The binder covers a patch of the target where strands rich in aromatic and aliphatic side chains run between an acidic loop and the lysine-bearing start of a helix. The target is an addiction module toxin of the RelE/StbE family from the Terrabacteria group, possibly just one domain of it, and the binder is a nanobody.

Target: MDYKIEFSKKAKKQFKSLPKLFQERLAPQINALASNPRPRGSIQLSGVEEDVYRIRVGDYRIVYEIYDKILLVWIIEMGHRREVYRKK

Starting nanobody: QVQLVESGGGLVQSGDSLRLSCTASGRDIEIYIMGWYRQAPGKRRELVADIRSFRPPNYADSVKGRFTISRDNTKDTVYLQMNSLKPEDTAVYYCNALDISTGENYWGKGTQVTVSS

Modelled complex:
């Protein structure tokens, strides 16, 4: 286990609000980021210079940032996958 | 929509200090890249400093050692402590919040800082 996983305050709230069954489905996917923070299917988000990625698990997405220098994965937010980001 | 309100600008003498504050409207600033930008007349808006969790603050070369960005996540407020002010620091200072999940920037209306010699 190479990277430490930390949750933002927002991500902790979002995770706790999920049904238990889905918490059980998401947790292994989040934990796997510790050994492979850029798995196949991860997408680097554009529009920012930081190493920000998204993975999807069923209808949910997890947005996180990678800090390679300190071996940290920071879980920023998660939520129900929408087909389109709200952008004007 | 994130609303940002700056305060603390004013007219000061060269060598003085000033502290700017920027409060987000009830939003948790922890997950944003929070920053200060400035724009002098006839010049492009430039980054002064930004702050993000889990990495050191970033500063423009022209202010390094004189300015300090900090934040208080419990108050959703970011600060810019400006020491040893120079006439060249005269500008409108803008607070910025960047939502890294969407790429959206949110800007305050700005606060004027004027440094006389």
């Amino acid at each position: 286990m190479d990277y430490k996983i930390e949750f933002s305050k927002k991500a902790k709230k979002q995770f706790k609000s999920l049904p238990k069954l889905f918490q059980e489905r998401l947790a292994p996917q989040i934990n796997a980021l510790a050994s492979n923070p850029r798995p196949r299917g991860s997408i680097q988000l554009s529009g920012v210079e930081e190493d920000v990625y998204r993975i999807r698990v069923g209808d949910y997405r997890i947005v996180y940032e990678i800090y390679d220098k300190i071996l940290l994965v920071w879980i920023i937010e998660m939520g129900h996958r929408r087909e389109v980001y709200r952008k004007k | 929509q994130v609303q940002l309100v700056e305060s603390g600008g004013g007219l000061v003498q060269s060598g003085d200090s000033l502290r700017l504050s920027c409060t987000a409207s009830g939003r948790d600033i922890e997950i944003y890249i929070m920053g200060w930008y400035r724009q002098a007349p006839g010049k492009r808006r430039e980054l002064v400093a930004d702050i993000r969790s889990f990495r050191p603050p970033n500063y423009a070369d022209s202010v390094k050692g004189r300015f300090t960005i900090s934040r208080d996540n419990t108050k959703d407020t970011v600060y810019l402590q400006m020491n040893s002010l120079k006439p060249e620091d005269t500008a409108v200072y803008y607070c910025n919040a960047l939502d890294i999940s969407t790429g959206e920037n949110y800007w305050g209306k700005g606060t004027q800082v004027t440094v006389s010699s």

Residues are numbered sequentially along each chain, with no antibody numbering scheme. At the start, the binder's CDR1 lies against target S8, K9, W74 and I76. CDR2 covers target Y67, L72 and W74 and forms salt bridges with E50 and E65, while CDR3 reaches target V48, V52, I76 and E77.

Every structure and verdict here comes from computation, with no affinity measured. Each design mutates the best one so far, called the working design, and is compared with it.

## Design 1: positions 31 and 103

I31->H/G103->Y leaves the nanobody a much weaker predicted binder. In CDR1, I31 packs against target W74 and I76, while G103 in CDR3 has no lasting contact. The variant cannot be placed reliably, so either the polar histidine or the bulky tyrosine could be responsible.

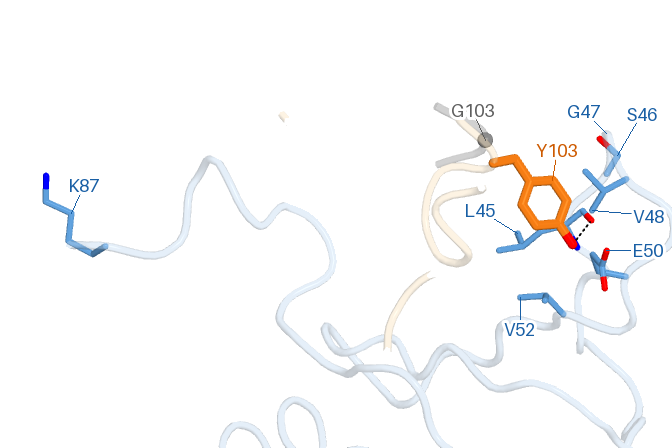
G103->Y near target V48, E50 and V52, with the old side chain gray, the new one orange and target residues blue. Only one of the repeated predictions is pictured each time, with dashes for its possible hydrogen bonds; some don't hold up in repeat predictions, and the text doesn't count them.

## Design 2: position 33

Judged against the working design, the I33->R variant's predicted hold is far firmer. Isoleucine at this CDR1 position merely rests against target E50. Arginine keeps that packing and forms salt bridges with both E49 and E50, so matching the loop's negative charge probably explains the gain. This becomes the working design.

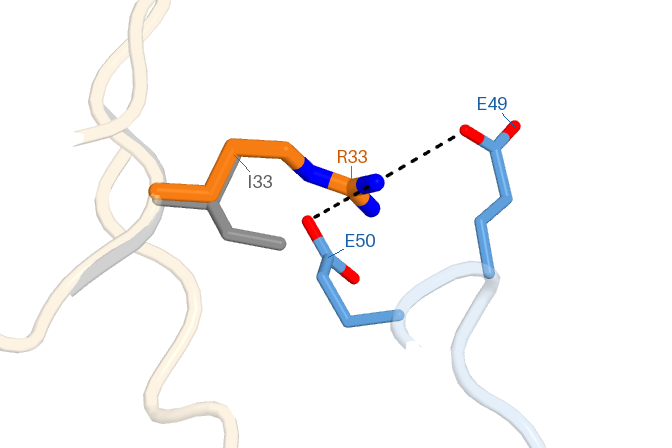
I33->R beside target E49 and E50.

## Design 3: positions 31 and 101

On this prediction, I31->G/S101->A would make binding much weaker. Glycine only grazes target W74, and alanine in CDR3 touches target E77 but cannot keep serine's hydrogen bond. The binder shifts, and its R33 and R55 lose their salt bridges to target E50. Both mutations give something up, and their effects cannot be separated.

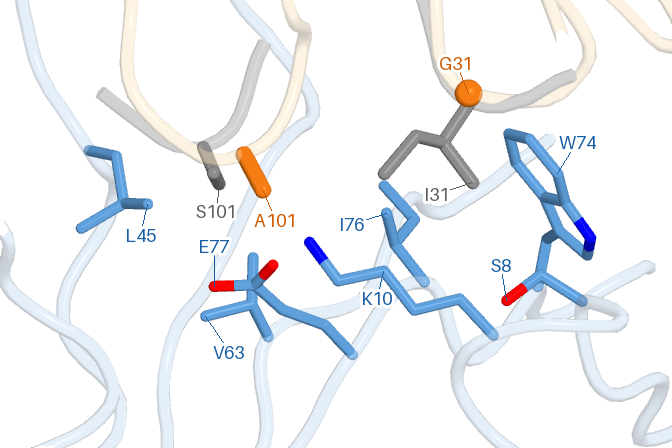
I31->G/S101->A with target W74, I76 and E77.

## Design 4: positions 31 and 102

The computed verdict on I31->F/T102->S is strongly detrimental. No convincing complex emerges. Since the binder's T102 has no stable contact, suspicion falls on phenylalanine crowding target W74 and I76, though the pair leaves that unproven.

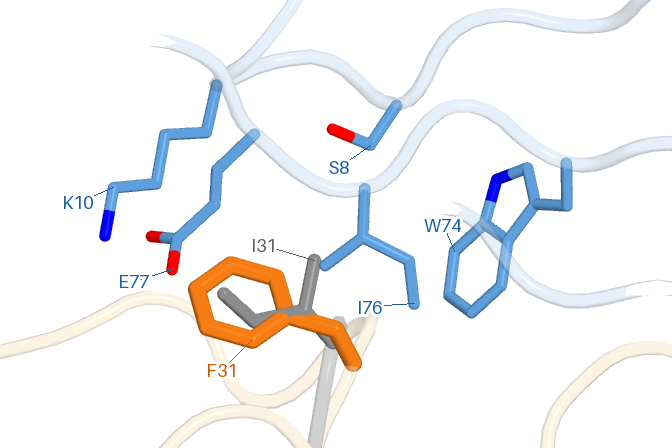
I31->F near target K10, W74 and I76.

## Design 5: positions 54 and 102

F54->M/T102->F is expected to leave a weaker binder. Methionine in CDR2 keeps phenylalanine's contacts with target Y67, L72 and W74, and the new F102 reaches target V84. However, the binder's R33 loses its salt bridge to target E49. A flexible chain may also fit the aromatic patch less well than a flat ring.

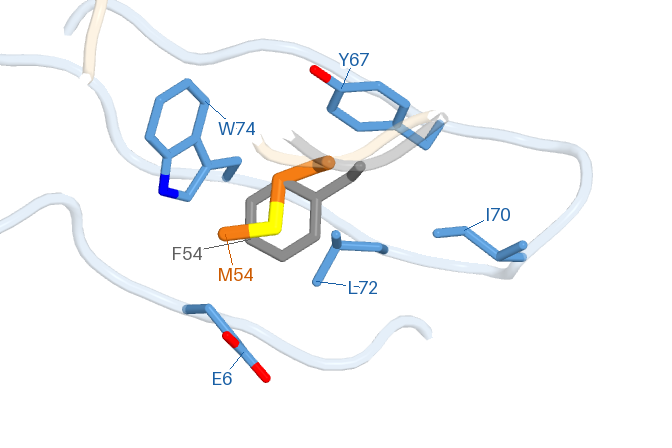
F54->M against target Y67, L72 and W74.

## Design 6: positions 54 and 100

The F54->Y/I100->Y variant's modelled hold is far looser. Y54 keeps the same neighbours, and Y100 in CDR3 adds target W74 and I76 to isoleucine's E50 and V52. Yet salt bridges to target E49, E50 and E65 disappear, suggesting that the extra bulk disturbs the surrounding charge pairs.

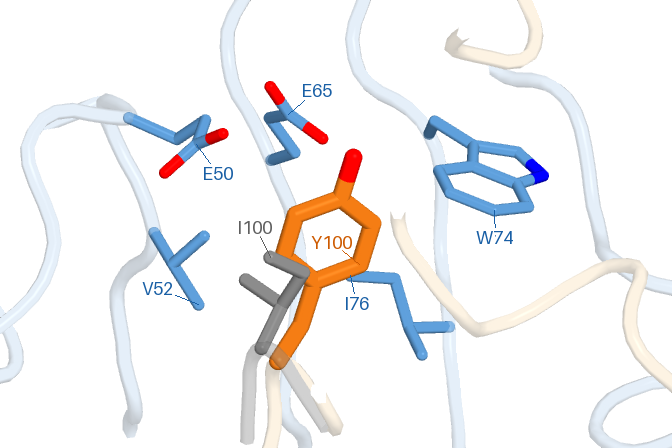
I100->Y among target E50, V52, W74 and I76.

## Design 7: positions 52 and 55

R52->Y/R55->K is predicted to weaken binding sharply. In CDR2, tyrosine trades the salt bridge with target E65 for a hydrogen bond and more packing, while lysine keeps the bridge to target E50. The binder's R33 also lets go of target E49. Losing a positive charge amid these glutamates is a plausible cause, although neither mutation is tested alone.

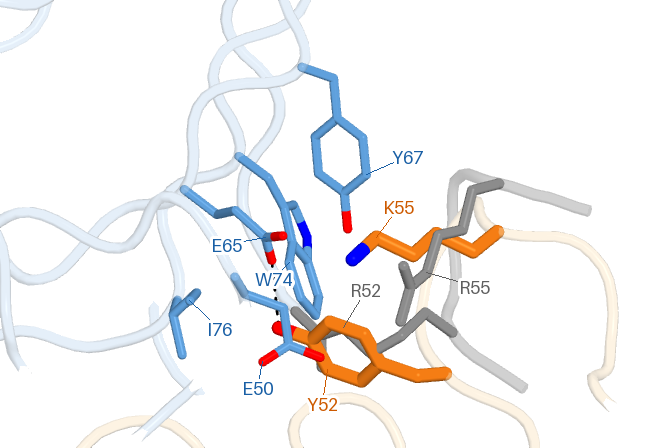
R52->Y/R55->K with target E50, E65, Y67 and W74.

## Design 8: position 28

D28->I comes out as detrimental in the prediction. Both side chains only brush target K9 from CDR1, so the local contacts explain little. Farther away, the binder's R55 loses its salt bridge to target E50.

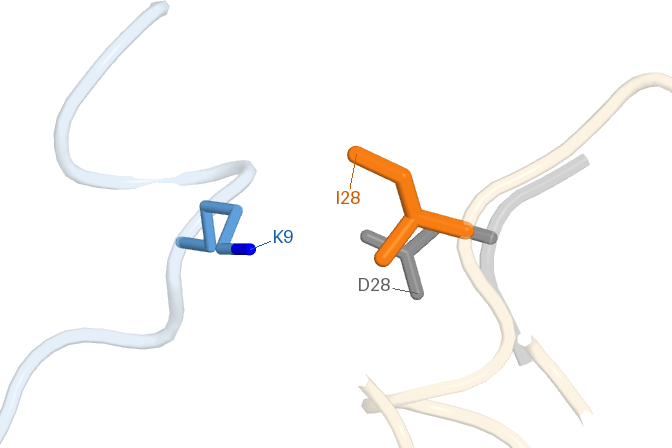
D28->I beside target K9.

## Design 9: position 100

I100->W leaves a far weaker binder in the model. Isoleucine sits against target E50 and V52, whereas the tryptophan variant finds no dependable position. Together with the tyrosine in design 6, this suggests too little room for a large ring.

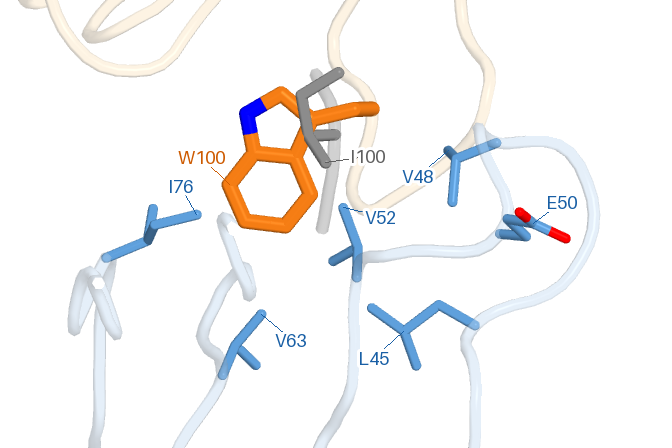
I100->W near target V48, E50, V52 and I76.

## Design 10: position 30

With E30->L, the predicted grip is much looser. This CDR1 glutamate packs against target S8 and W74 and hydrogen bonds to the K9 backbone. Leucine's side chain cannot accept that bond, which may be why the binding mode becomes uncertain.

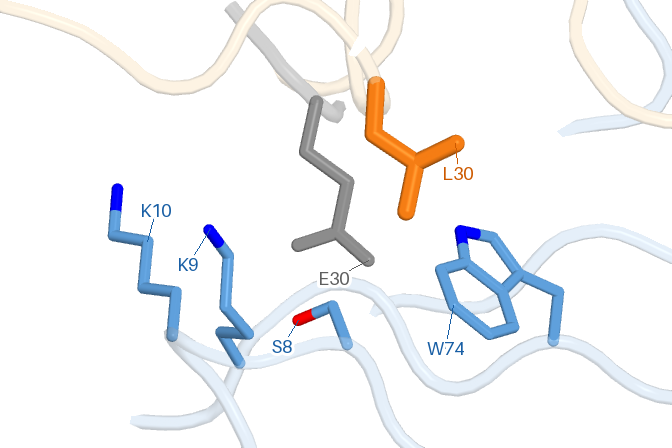
E30->L near target S8, K9 and W74.

## Design 11: position 54

On this prediction, F54->H would make binding weaker. Histidine still touches target Y67, L72 and W74, but its smaller, more polar ring is probably a poorer partner for that hydrophobic cluster.

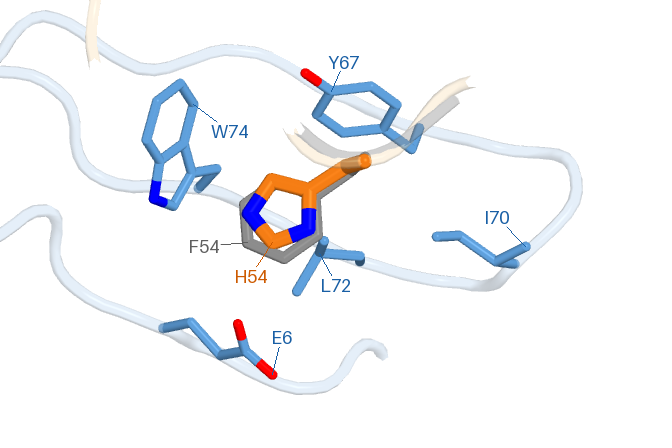
F54->H against target Y67, L72 and W74.

## Design 12: position 54

The computed verdict on F54->G is heavily detrimental. With no side chain to cover target Y67, L72 and W74, the nanobody has no credible placement. Phenylalanine appears to be an anchor.

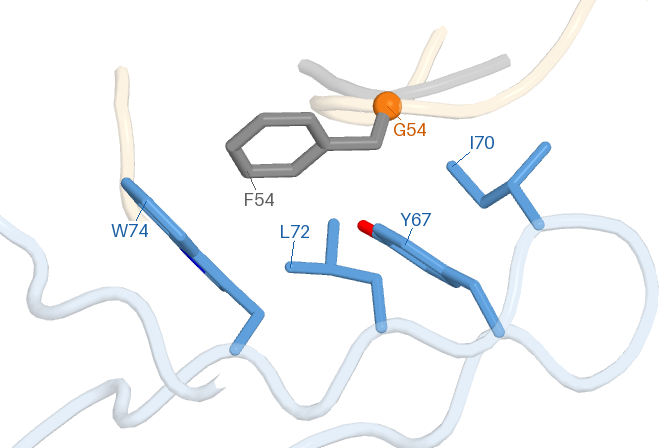
F54->G with target Y67, I70, L72 and W74.

## Design 13: position 30

E30->F leaves a much weaker predicted binder, with no well-defined complex. Like leucine, phenylalanine has no acceptor for the target's K9 backbone, and hydrophobic bulk near target W74 seems to be no substitute.

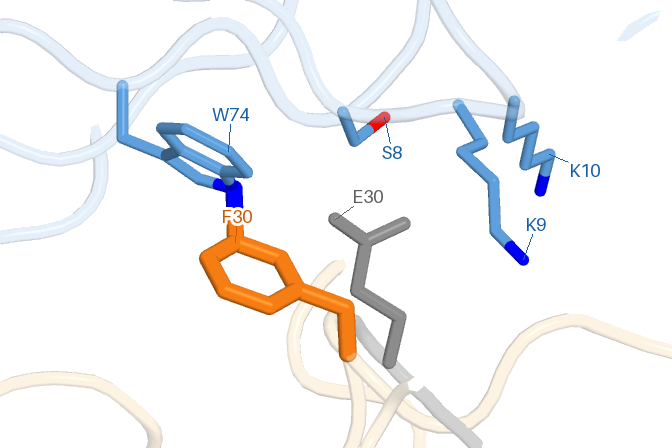
E30->F near target S8, K9 and W74.

## Design 14: positions 33 and 54

The R33->N/F54->N variant's expected hold is far looser. The asparagines remove both the charge facing target E49 and E50 and the ring covering Y67, L72 and W74. The model cannot settle on an arrangement, and either loss could contribute.

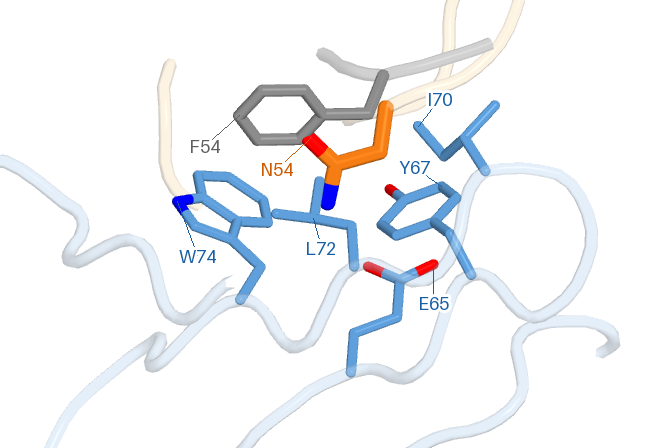
F54->N, laid onto the earlier design's pose, near target Y67, L72 and W74.

## Design 15: position 102

T102->H is predicted to make binding stronger. Threonine has no persistent partner, and histidine only skims target E77, too little to explain the gain clearly. Elsewhere, the binder's D28 forms a salt bridge with target K9 and its I100 regains target V48, so the benefit may be indirect. H102 joins the working design.

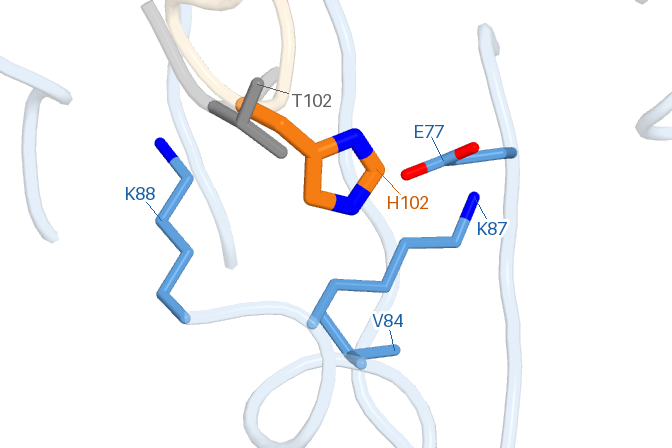
T102->H near target E77, V84 and K87.

## Design 16: positions 30 and 53

The prediction rates E30->D/S53->L as beneficial. The shorter aspartate keeps glutamate's contacts and adds a backbone hydrogen bond to target W74, while leucine in CDR2 offers that tryptophan a more hydrophobic neighbour than serine. The binder's F54 gains target I70, and its I31 trades target W74 for K10. Neither mutation can be credited alone, and both enter the working design.

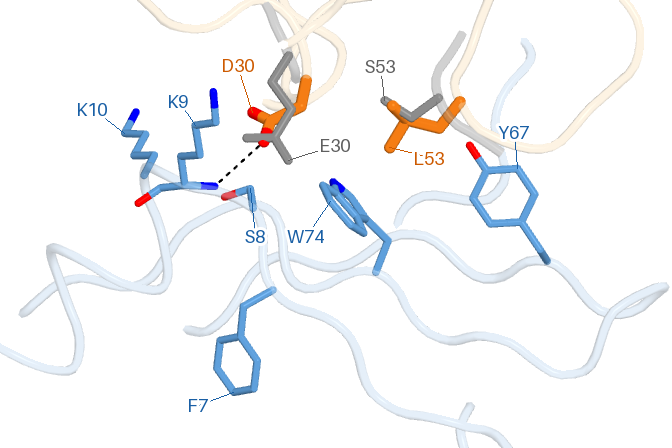
E30->D/S53->L with target S8, K9 and W74.

## Design 17: position 28

D28->Y leaves an about equally good predicted binder. Tyrosine packs against target K9 without aspartate's salt bridge, so that charge pair looks dispensable here. The working design keeps D28.

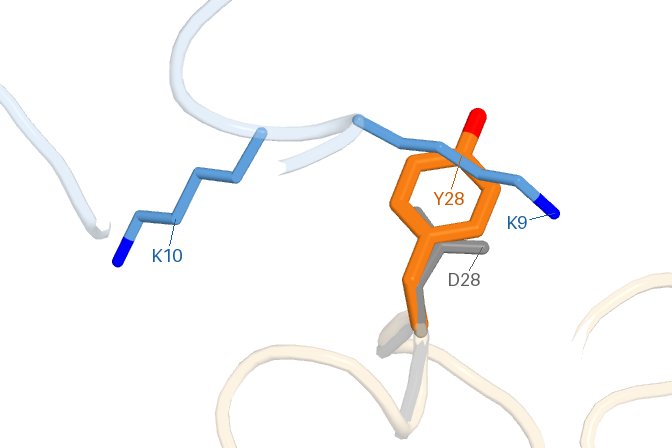
D28->Y beside target K9 and K10.

## What this target wants

The best design comes from design 16 and carries E30->D/I33->R/S53->L/T102->H. It is predicted to bind far more strongly than the start, with a confidently modelled interface.

Final nanobody: QVQLVESGGGLVQSGDSLRLSCTASGRDIDIYRMGWYRQAPGKRRELVADIRLFRPPNYADSVKGRFTISRDNTKDTVYLQMNSLKPEDTAVYYCNALDISHGENYWGKGTQVTVSS

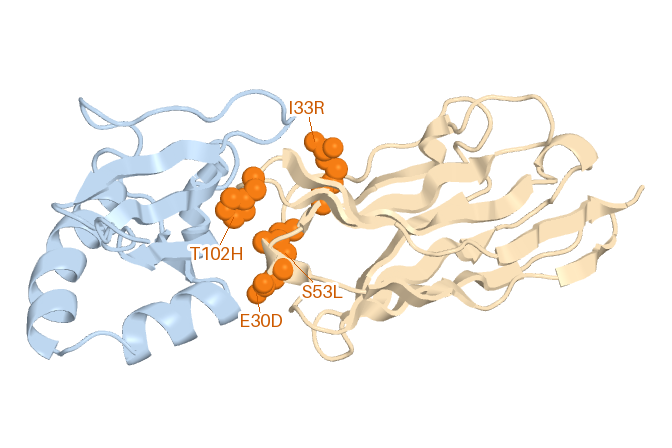
The final complex, with the target pale blue, the binder pale orange and side chains that differ from the start as orange spheres.

The predictions favor positive charge facing the target's E49, E50 and E65, supplied by binder R33, R52 and R55. Arginine at 33 gives the clearest single gain. The target's Y67, I70, L72 and W74 are best covered by phenylalanine at binder position 54, with L53 alongside on W74.

At binder position 30, they favor an acidic side chain that can hydrogen bond to the target's K9 backbone. Isoleucine remains the preferred residue at 31 and 100, both touching target I76, although 31 is only ever changed alongside another position. Histidine suits 102, where it hydrogen bonds to target E77 in the final model.

The changes to avoid, on these predictions, are hydrophobic residues at binder position 30, large rings at 100, small or polar residues at 54, and loss of the arginines facing the target's glutamates.